Target: SCP2 domain-containing protein from Eubacteriales.

Target sequence: MTYQEIFEKAKNIFMKSDVSGIQEKLAFQFDIVGEGEGIFYAEVKDGVLSVEPYEYYDRDAVFTCTAEVLFKIAEGKLDPVMAFTLGKLKVDGSIEKALKIKDMIRNAEE

Starting minibinder sequence: GSEEELLAEALKQFIRNIAKKMPGRAPELLKVEDMDAEELVKFVKRLLKDPEVREELSEERMENLEQLFEALEEKVNQ

A model of the two together, with the target as the first chain:
């Protein structure tokens, strides 16, 4: 997949999440490595999720992984803590805030 | 607090995975299930220096284990 395809798929998955219960500002940068490498960010601010193909300087943490790992996490097929445990996910910044990634990818249909 | 509990549970999940990879050490490693956060910090601090654990884990996994340990240690010492 190209970076553009990876970003559009990631945004589509993230934007299905129900983030209305998140009261804090929470921002993560995603650094995709390997095939289709590139960066994007996801931010919840005032209960609104934004996903954009840009670097975000005011992030709480940076996640580094392959596109495959990102999609498994975002689709709920891989626990981000398990991905971290296995060395498939690197985290820079606030590990405490990073643990809240589960709240940003929660399925609204549930 | 709740951040301390989340960090401790994540660290225990990490150790459970290590125990699966090192079955001869599993009885010792799985003792973490009954530890509070202070006990867990002391146990993992020793584990980070353990030559068998360091040989079993990749560099990336060792770095991640250290990062998680340091986050919990900071919360315990606040």
């Amino acid at each position: 997949m190209t970076y553009q395809e990876i970003f559009e798929k990631a945004k589509n998955i993230f934007m299905k999440s129900d983030v209305s219960g998140i009261q804090e500002k929470l921002a993560f940068q995603f650094d995709i490595v390997g095939e289709g490498e590139g960066i994007f960010y996801a931010e919840v601010k005032d209960g609104v999720l934004s996903v954009e193909p840009y670097e975000y300087y005011d992030r709480d943490a940076v996640f580094t992984c392959t596109a495959e790992v990102l999609f498994k996490i975002a689709e709920g097929k891989l626990d981000p803590v398990m991905a971290f445990t296995l060395g498939k996910l690197k985290v820079d910044g606030s590990i405490e805030k990073a643990l809240k990634i589960k709240d940003m990818i929660r399925n609204a249909e549930e | 607090g709740s951040e301390e509990e989340l960090l401790a549970e994540a660290l225990k999940q990490f150790i459970r995975n290590i125990a699966k990879k090192m079955p001869g050490r599993a009885p010792e490693l799985l003792k973490v299930e009954d530890m509070d956060a202070e006990e867990l910090v002391k146990f993992v601090k020793r584990l980070l220096k353990d030559p068998e654990v360091r040989e079993e884990l990749s560099e990336e996994r060792m770095e991640n284990l250290e990062q998680l340990f340091e986050a919990l240690e900071e919360k315990v010492n606040q």

All structures and outcomes described here are computed predictions, and none has been measured.

## Step 1: Positions 1 and 74

The binder mutations G1→Q and E74→R are together predicted to be helpful relative to the starting design. Position 1, in a loop, makes no lasting target contact in either form. On helix 5, E74 has no partner either, but R74 forms a salt bridge with target E96. Replacing a negative charge with a positive one near this glutamate is the likely source of the gain, though it is not tested alone. This design becomes the template.

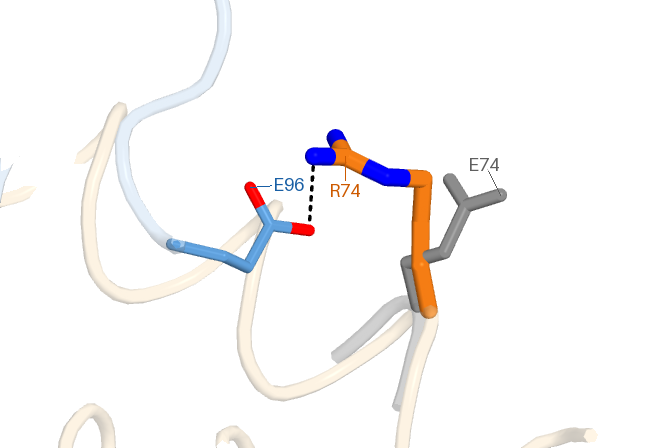
E74→R beside target E96, with the old side chain in gray, the new one in orange and the target residue in blue. Dashes in these pictures mark polar contacts in a single prediction; the text goes by what most predictions agree on, which may be fewer bonds.

## Step 2: Positions 56, 60 and 61

With E56→A, E60→Q and R61→Q, predicted affinity rises. Binder position 56, on helix 4, stays out of contact. On helix 5, Q60 rests against target G87 and K90, where E60 had no stable contact. Q61 does what R61 did, hydrogen bonding to the backbone of target T85 and touching L86, so those contacts need no positive charge. The added packing at 60 may explain the gain. All three mutations join the template.

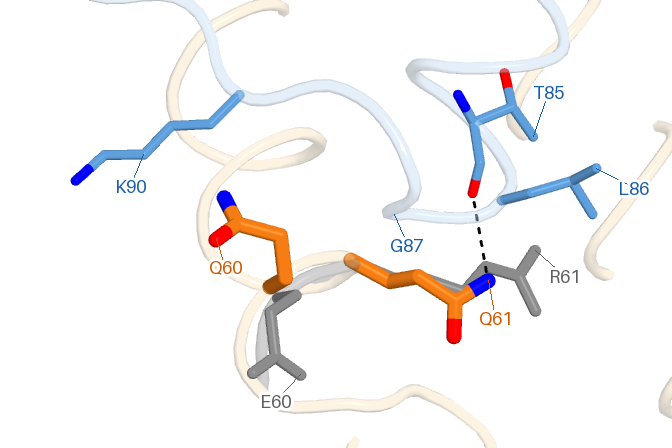
R61→Q and E60→Q with target T85, L86, G87 and K90.

## Step 3: Positions 3, 13 and 67

The combination E3→D, Q13→I and Q67→M is predicted to be harmless, scoring about level with the template. Binder D3 keeps the contact with target E96 and the salt bridge to K100. I13 still touches target V81 but cannot hydrogen bond to D79. M67 exchanges a hydrogen bond to the target V91 backbone for packing against F84, V91 and I95. The new nonpolar contact may offset the lost bonds. The template is unchanged.

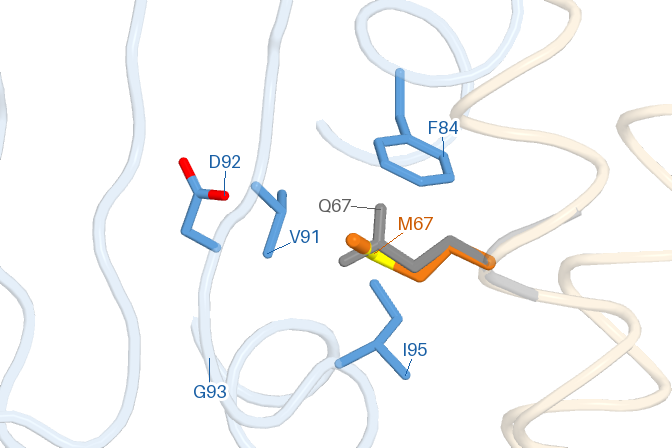
Q67→M among target F84, V91, D92, G93 and I95.

## Step 4: Positions 60, 71 and 74

Q60→F, A71→G and R74→I bring a large predicted loss and are not kept. Binder F60 holds on to target K90 but leaves G87, G71 gives up a faint contact with target I95 and E96, and I74 cannot form the salt bridge. Binder E3 also ends up near the like charge of target E96. Together with glycine's tendency to loosen a helix, these changes probably outweigh new contacts from binder N17 to target T85 and from binder Q67 to target I95.

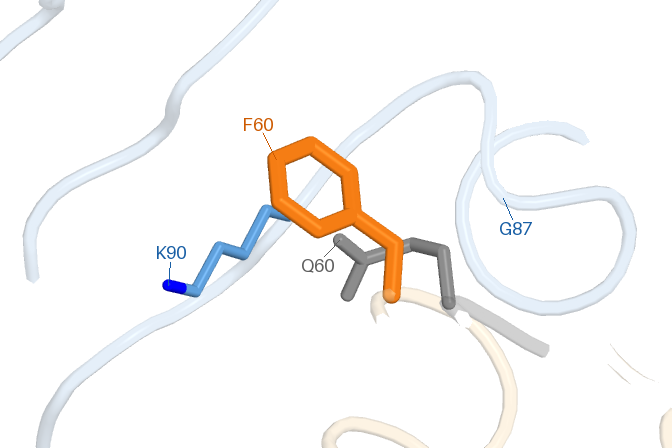
Q60→F next to target G87 and K90.

## Step 5: Positions 3, 7 and 60

Predicted affinity holds steady with E3→D, L7→M and Q60→N, so the template stays. Binder D3 retains the contacts of E3, M7 reaches target I95 as well as E96 and L99, and N60 adds a hydrogen bond to the target G87 backbone. Elsewhere, binder A10 meets target V81, and binder E63 and N64 form polar links to target K90. The salt bridge from binder R74 disappears, which suggests that other contacts can make up for it.

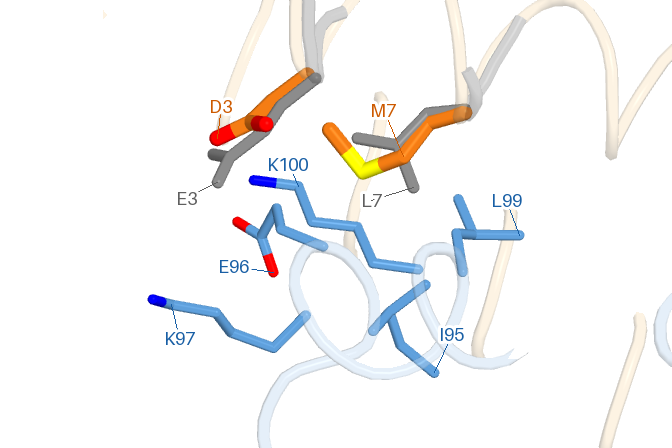
L7→M and E3→D with target I95, E96, K97, L99 and K100.

## Step 6: Positions 10 and 64

A design carrying A10→W and N64→L is expected to be a much weaker binder and is dropped. It cannot be placed reliably on the target, so any explanation rests on the template. There, the small binder A10 lies against target L99, while N64 touches target F84 and hydrogen bonds to the backbone of F84 and L89. Tryptophan may be too bulky for the first site, and the leucine side chain cannot make the bonds at the second.

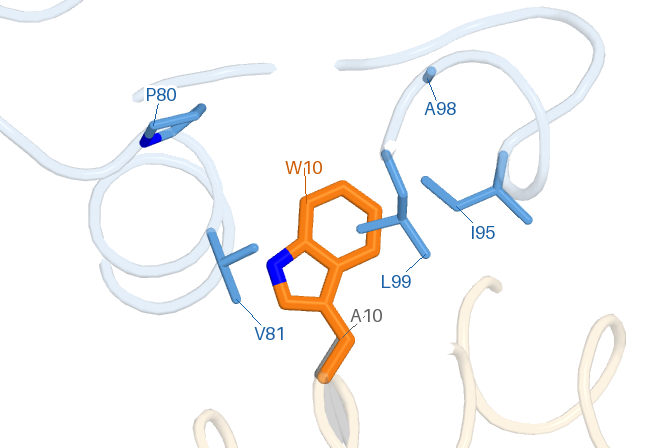
A10→W laid onto the template's pose, near target P80, V81, I95, A98 and L99.

## Step 7: Positions 7, 64 and 67

The variant with L7→H, N64→W and Q67→Y scores far below the template and is set aside. Its position on the target is uncertain. In the template, binder L7 lies against target E96 and L99, and the amides of N64 and Q67 both bond to the target backbone. Large aromatic rings are unlikely to reproduce that geometry, and histidine puts a more polar group beside target L99. The three effects cannot be separated.

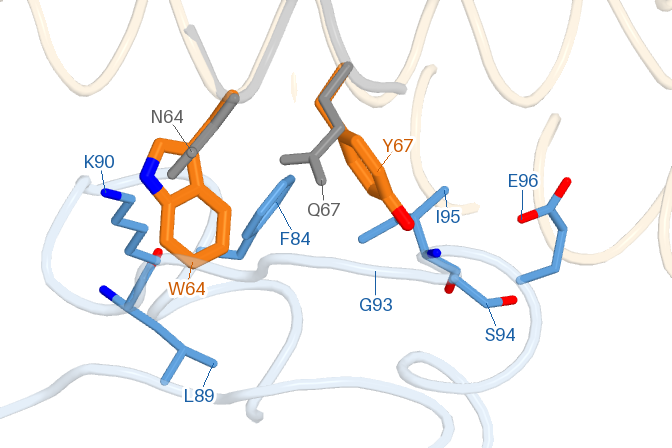
N64→W and Q67→Y overlaid on the template's pose, with target residues including F84, L89, K90 and I95.

## Step 8: Positions 7, 64 and 74

After L7→Y, N64→L and R74→K, predicted affinity falls sharply. No dependable binding arrangement emerges. Lysine preserves the positive charge that binder position 74 offers target E96, making it the mildest change chemically. Suspicion falls more on L64, which is close to asparagine in size but lacks its hydrogen-bonding amide, and on the bulk of Y7. None is carried forward.

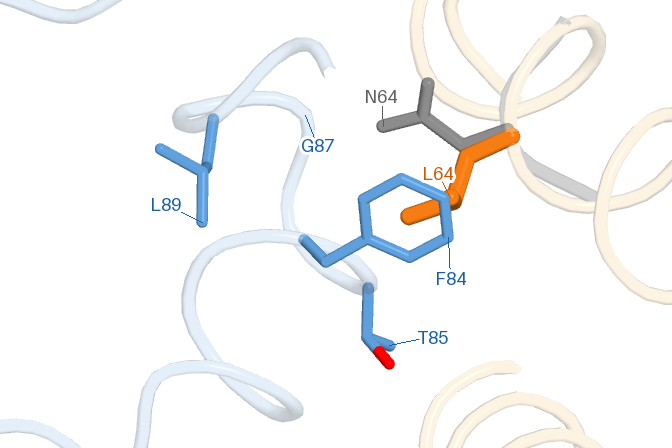
N64→L superimposed on the template's pose, beside target F84, T85, G87 and L89.

## Step 9: Positions 32, 38 and 63

V32→A, E38→R and E63→K produce neither a predicted gain nor a loss. These binder positions, on helices 2, 3 and 5 respectively, have no persistent target contact before or after mutation. Even two charge reversals pass without apparent effect, plausibly because neither makes or breaks an interaction across the interface. The template is retained.

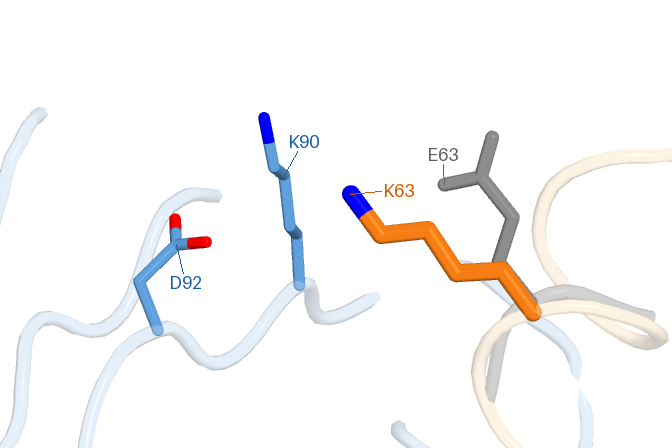
E63→K with target K90 and D92.

## Step 10: Positions 7, 10 and 64

Together, L7→F, A10→V and N64→Y are predicted to be very harmful, and they are discarded. The modelled complex is too uncertain to show new contacts. Binder L7 and A10 both lean on target L99 in the template, so enlarging the pair may crowd that face of helix 1. Tyrosine at 64 can hydrogen bond, but its hydroxyl lies much farther out than the asparagine amide and probably cannot serve the same backbone groups.

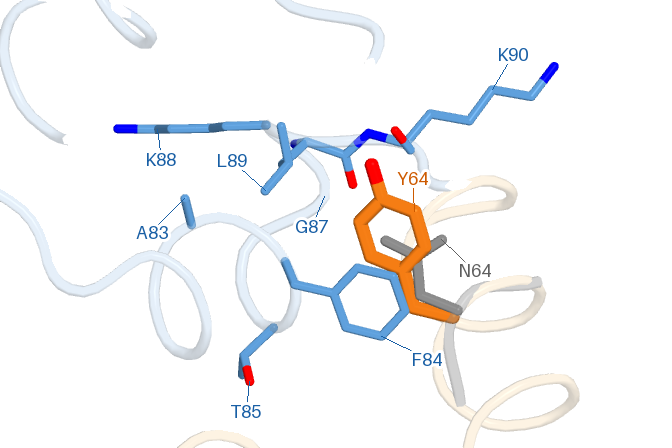
N64→Y placed on the template's pose, with target residues including F84, T85, G87 and L89.

## Step 11: Positions 68 and 74

A large predicted loss follows L68→Y and R74→V, leaving the template in place. Binder L68 touches only target F84, whereas Y68 also reaches I95 and L99. However, V74 forfeits the salt bridge to target E96, and the one between binder E3 and target K100 goes too. The missing charge pairs, or a polar hydroxyl pushed into a hydrophobic patch, could account for the result. Wider contact alone does not make a better design.

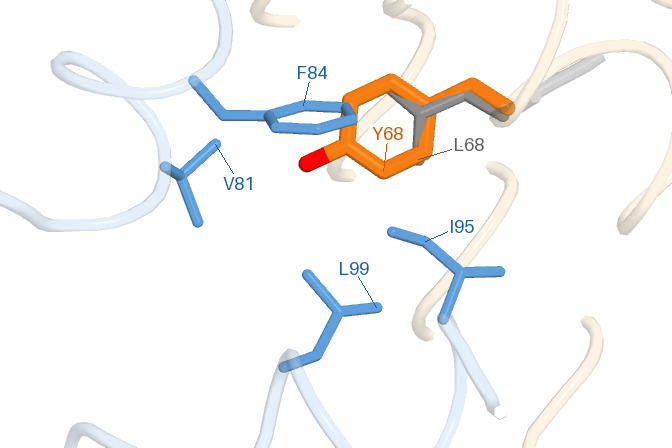
L68→Y among target V81, F84, I95 and L99.

## Step 12: Positions 6 and 7

With L6→I and L7→F on helix 1, the design is expected to be a far weaker binder. Binder position 6 shifts its contact from target K100 to L99, and F7 adds target I95 to the contacts of leucine. Meanwhile, binder E3 loses its salt bridge to target K100, and N17 parts from target T85. Losses toward both ends of the helix suggest that the new side chains alter how it sits. Neither mutation is kept.

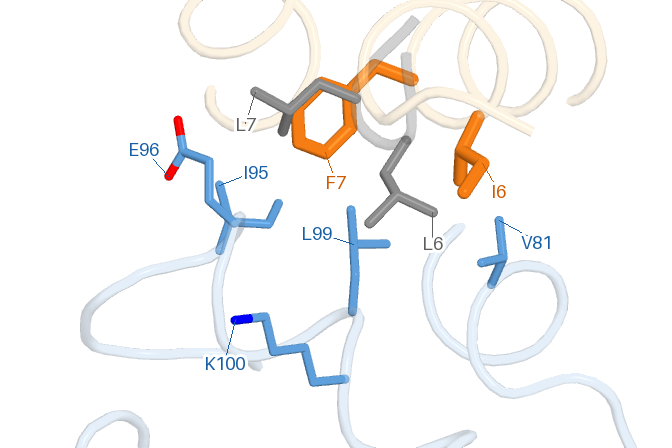
L7→F and L6→I with target V81, I95, E96, L99 and K100.

## Step 13: Positions 7, 13 and 14

Introducing L7→F, Q13→N and F14→Y makes predicted affinity fall steeply. Binder F7 touches the same target residues as leucine, and Y14 keeps target F84 and T85 while adding a hydrogen bond to the T85 backbone. The shorter N13 loses target D79 and V81 and only grazes M82 and T85. Binder E3 also lets go of target E96 and K100. As in step 12, phenylalanine at 7 may be displacing the start of the helix. The template stands.

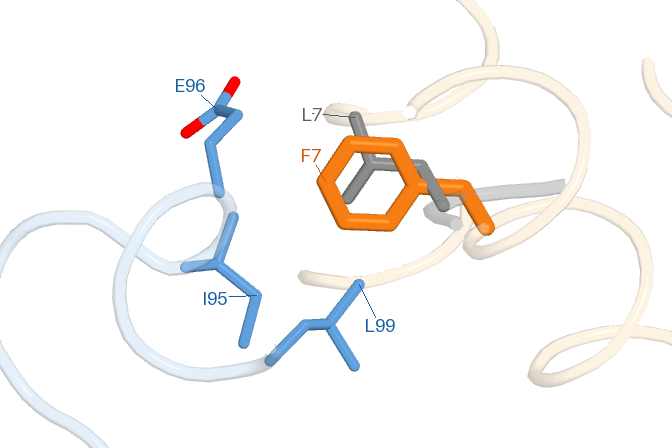
L7→F beside target I95, E96 and L99.

## Step 14: Positions 7, 13 and 64

The set L7→F, Q13→Y and N64→L scores far below the template and is not adopted. Where it would sit on the target is unresolved. Binder Y13 replaces a glutamine that bonds to target D79 and touches V81, and the ring may fit poorly there. Its own effect is hard to judge, since F7 and L64 each appear in other variants with large predicted losses.

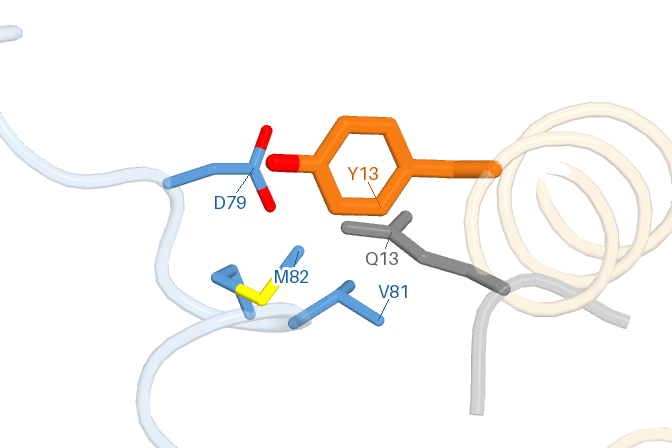
Q13→Y with target D79, V81 and M82.

## Step 15: Positions 17, 61 and 64

N17→L, Q61→Y and N64→I are predicted to be strongly harmful as a group, and the template keeps its residues. The variant has no trustworthy placement. The three original binder amides meet one stretch of the target: N17 touches T85, Q61 bonds to the T85 backbone, and N64 bonds to the backbone of F84 and L89. More hydrophobic replacements probably leave those backbone groups without partners.

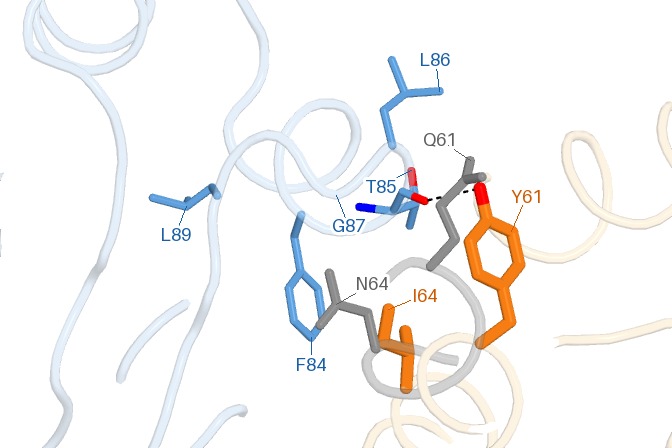
N64→I and Q61→Y with target F84, T85, L86, G87 and L89.

## Step 16: Positions 10, 14 and 68

For A10→K, F14→Y and L68→M, the result is a large predicted loss, and none is retained. The new contacts cannot be read with confidence. In the template, binder A10 meets target L99, while F14 and L68 both lie against target F84. A long, charged lysine in these nonpolar surroundings is a plausible cause, although the two changes around F84 may contribute.

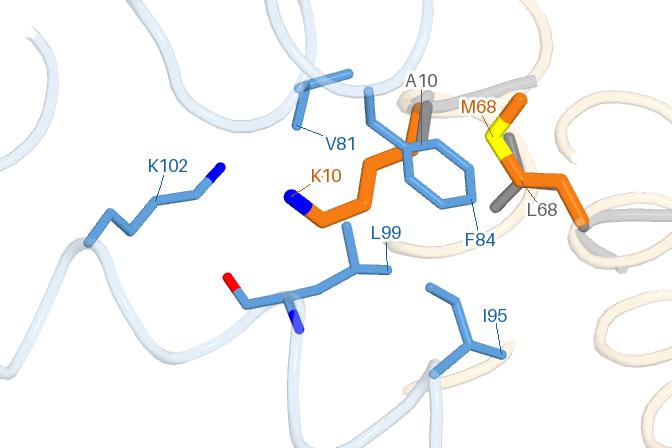
A10→K and L68→M laid onto the template's pose, with target V81, F84, I95, L99 and K102.

## Step 17: Positions 13, 14 and 21

The design with Q13→I, F14→N and K21→V is expected to be a weaker binder and does not replace the template. Binder I13 keeps target V81 but loses D79, as it does at no net cost in step 3, and position 21 remains out of contact. N14 hydrogen bonds to target T85 but no longer covers F84. Binder Q61 also loses target T85 and L86, and N64 its bond to target L89. The ring at 14 may therefore help seat helix 5 as well.

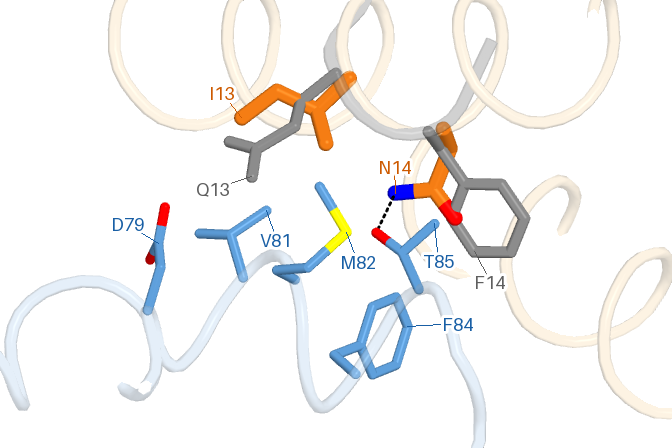
Q13→I and F14→N with target D79, V81, M82, F84 and T85.

## The best design and what the target favors

The best design overall is the template from step 2, which carries G1→Q, E56→A, E60→Q, R61→Q and E74→R. It scores above the starting design, and its interface is predicted with confidence.

Final sequence: QSEEELLAEALKQFIRNIAKKMPGRAPELLKVEDMDAEELVKFVKRLLKDPEVREALSEQQMENLEQLFEALERKVNQ

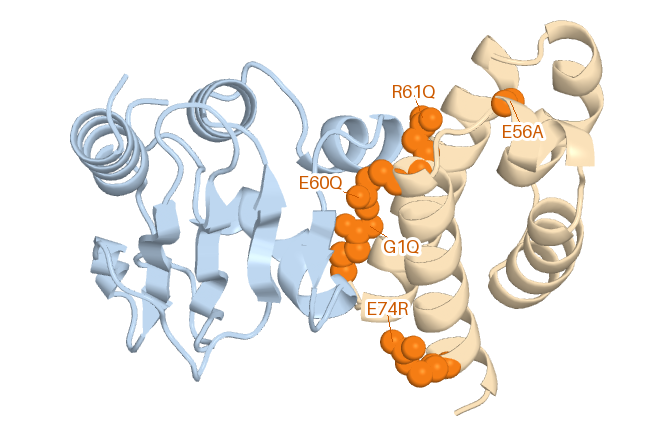
The final complex, with the target in pale blue, the binder in pale orange and side chains that differ from the start as orange spheres.

The predictions favor a binder whose helices 1 and 5 cover target V81, F84 and L99 with closely fitted nonpolar side chains. That means leucine or flexible methionine at 7, a small alanine at 10, phenylalanine at 14 and leucine at 68. Because every step combines mutations, the preferences at single positions are inferences.

Beside this patch, the predictions favor amides that hydrogen bond to the target backbone: binder Q61 to T85, N64 to F84 and L89, and Q67 to V91. N64 looks the least replaceable, since every variant that changes it shows a large predicted loss and an uncertain placement. At the edges, the favored choices are glutamine or asparagine at 60, an acidic residue at 3 for target K100, and arginine at 74 for target E96. Isoleucine at 13 and methionine at 67 are tolerated together, as are the tested changes at 32, 38 and 63.

The predictions argue against hydrophobic or aromatic residues at 64, aromatic rings at 7, larger side chains at 10, and replacing F14 or L68. They also disfavor the combinations that trade R74 for a nonpolar residue.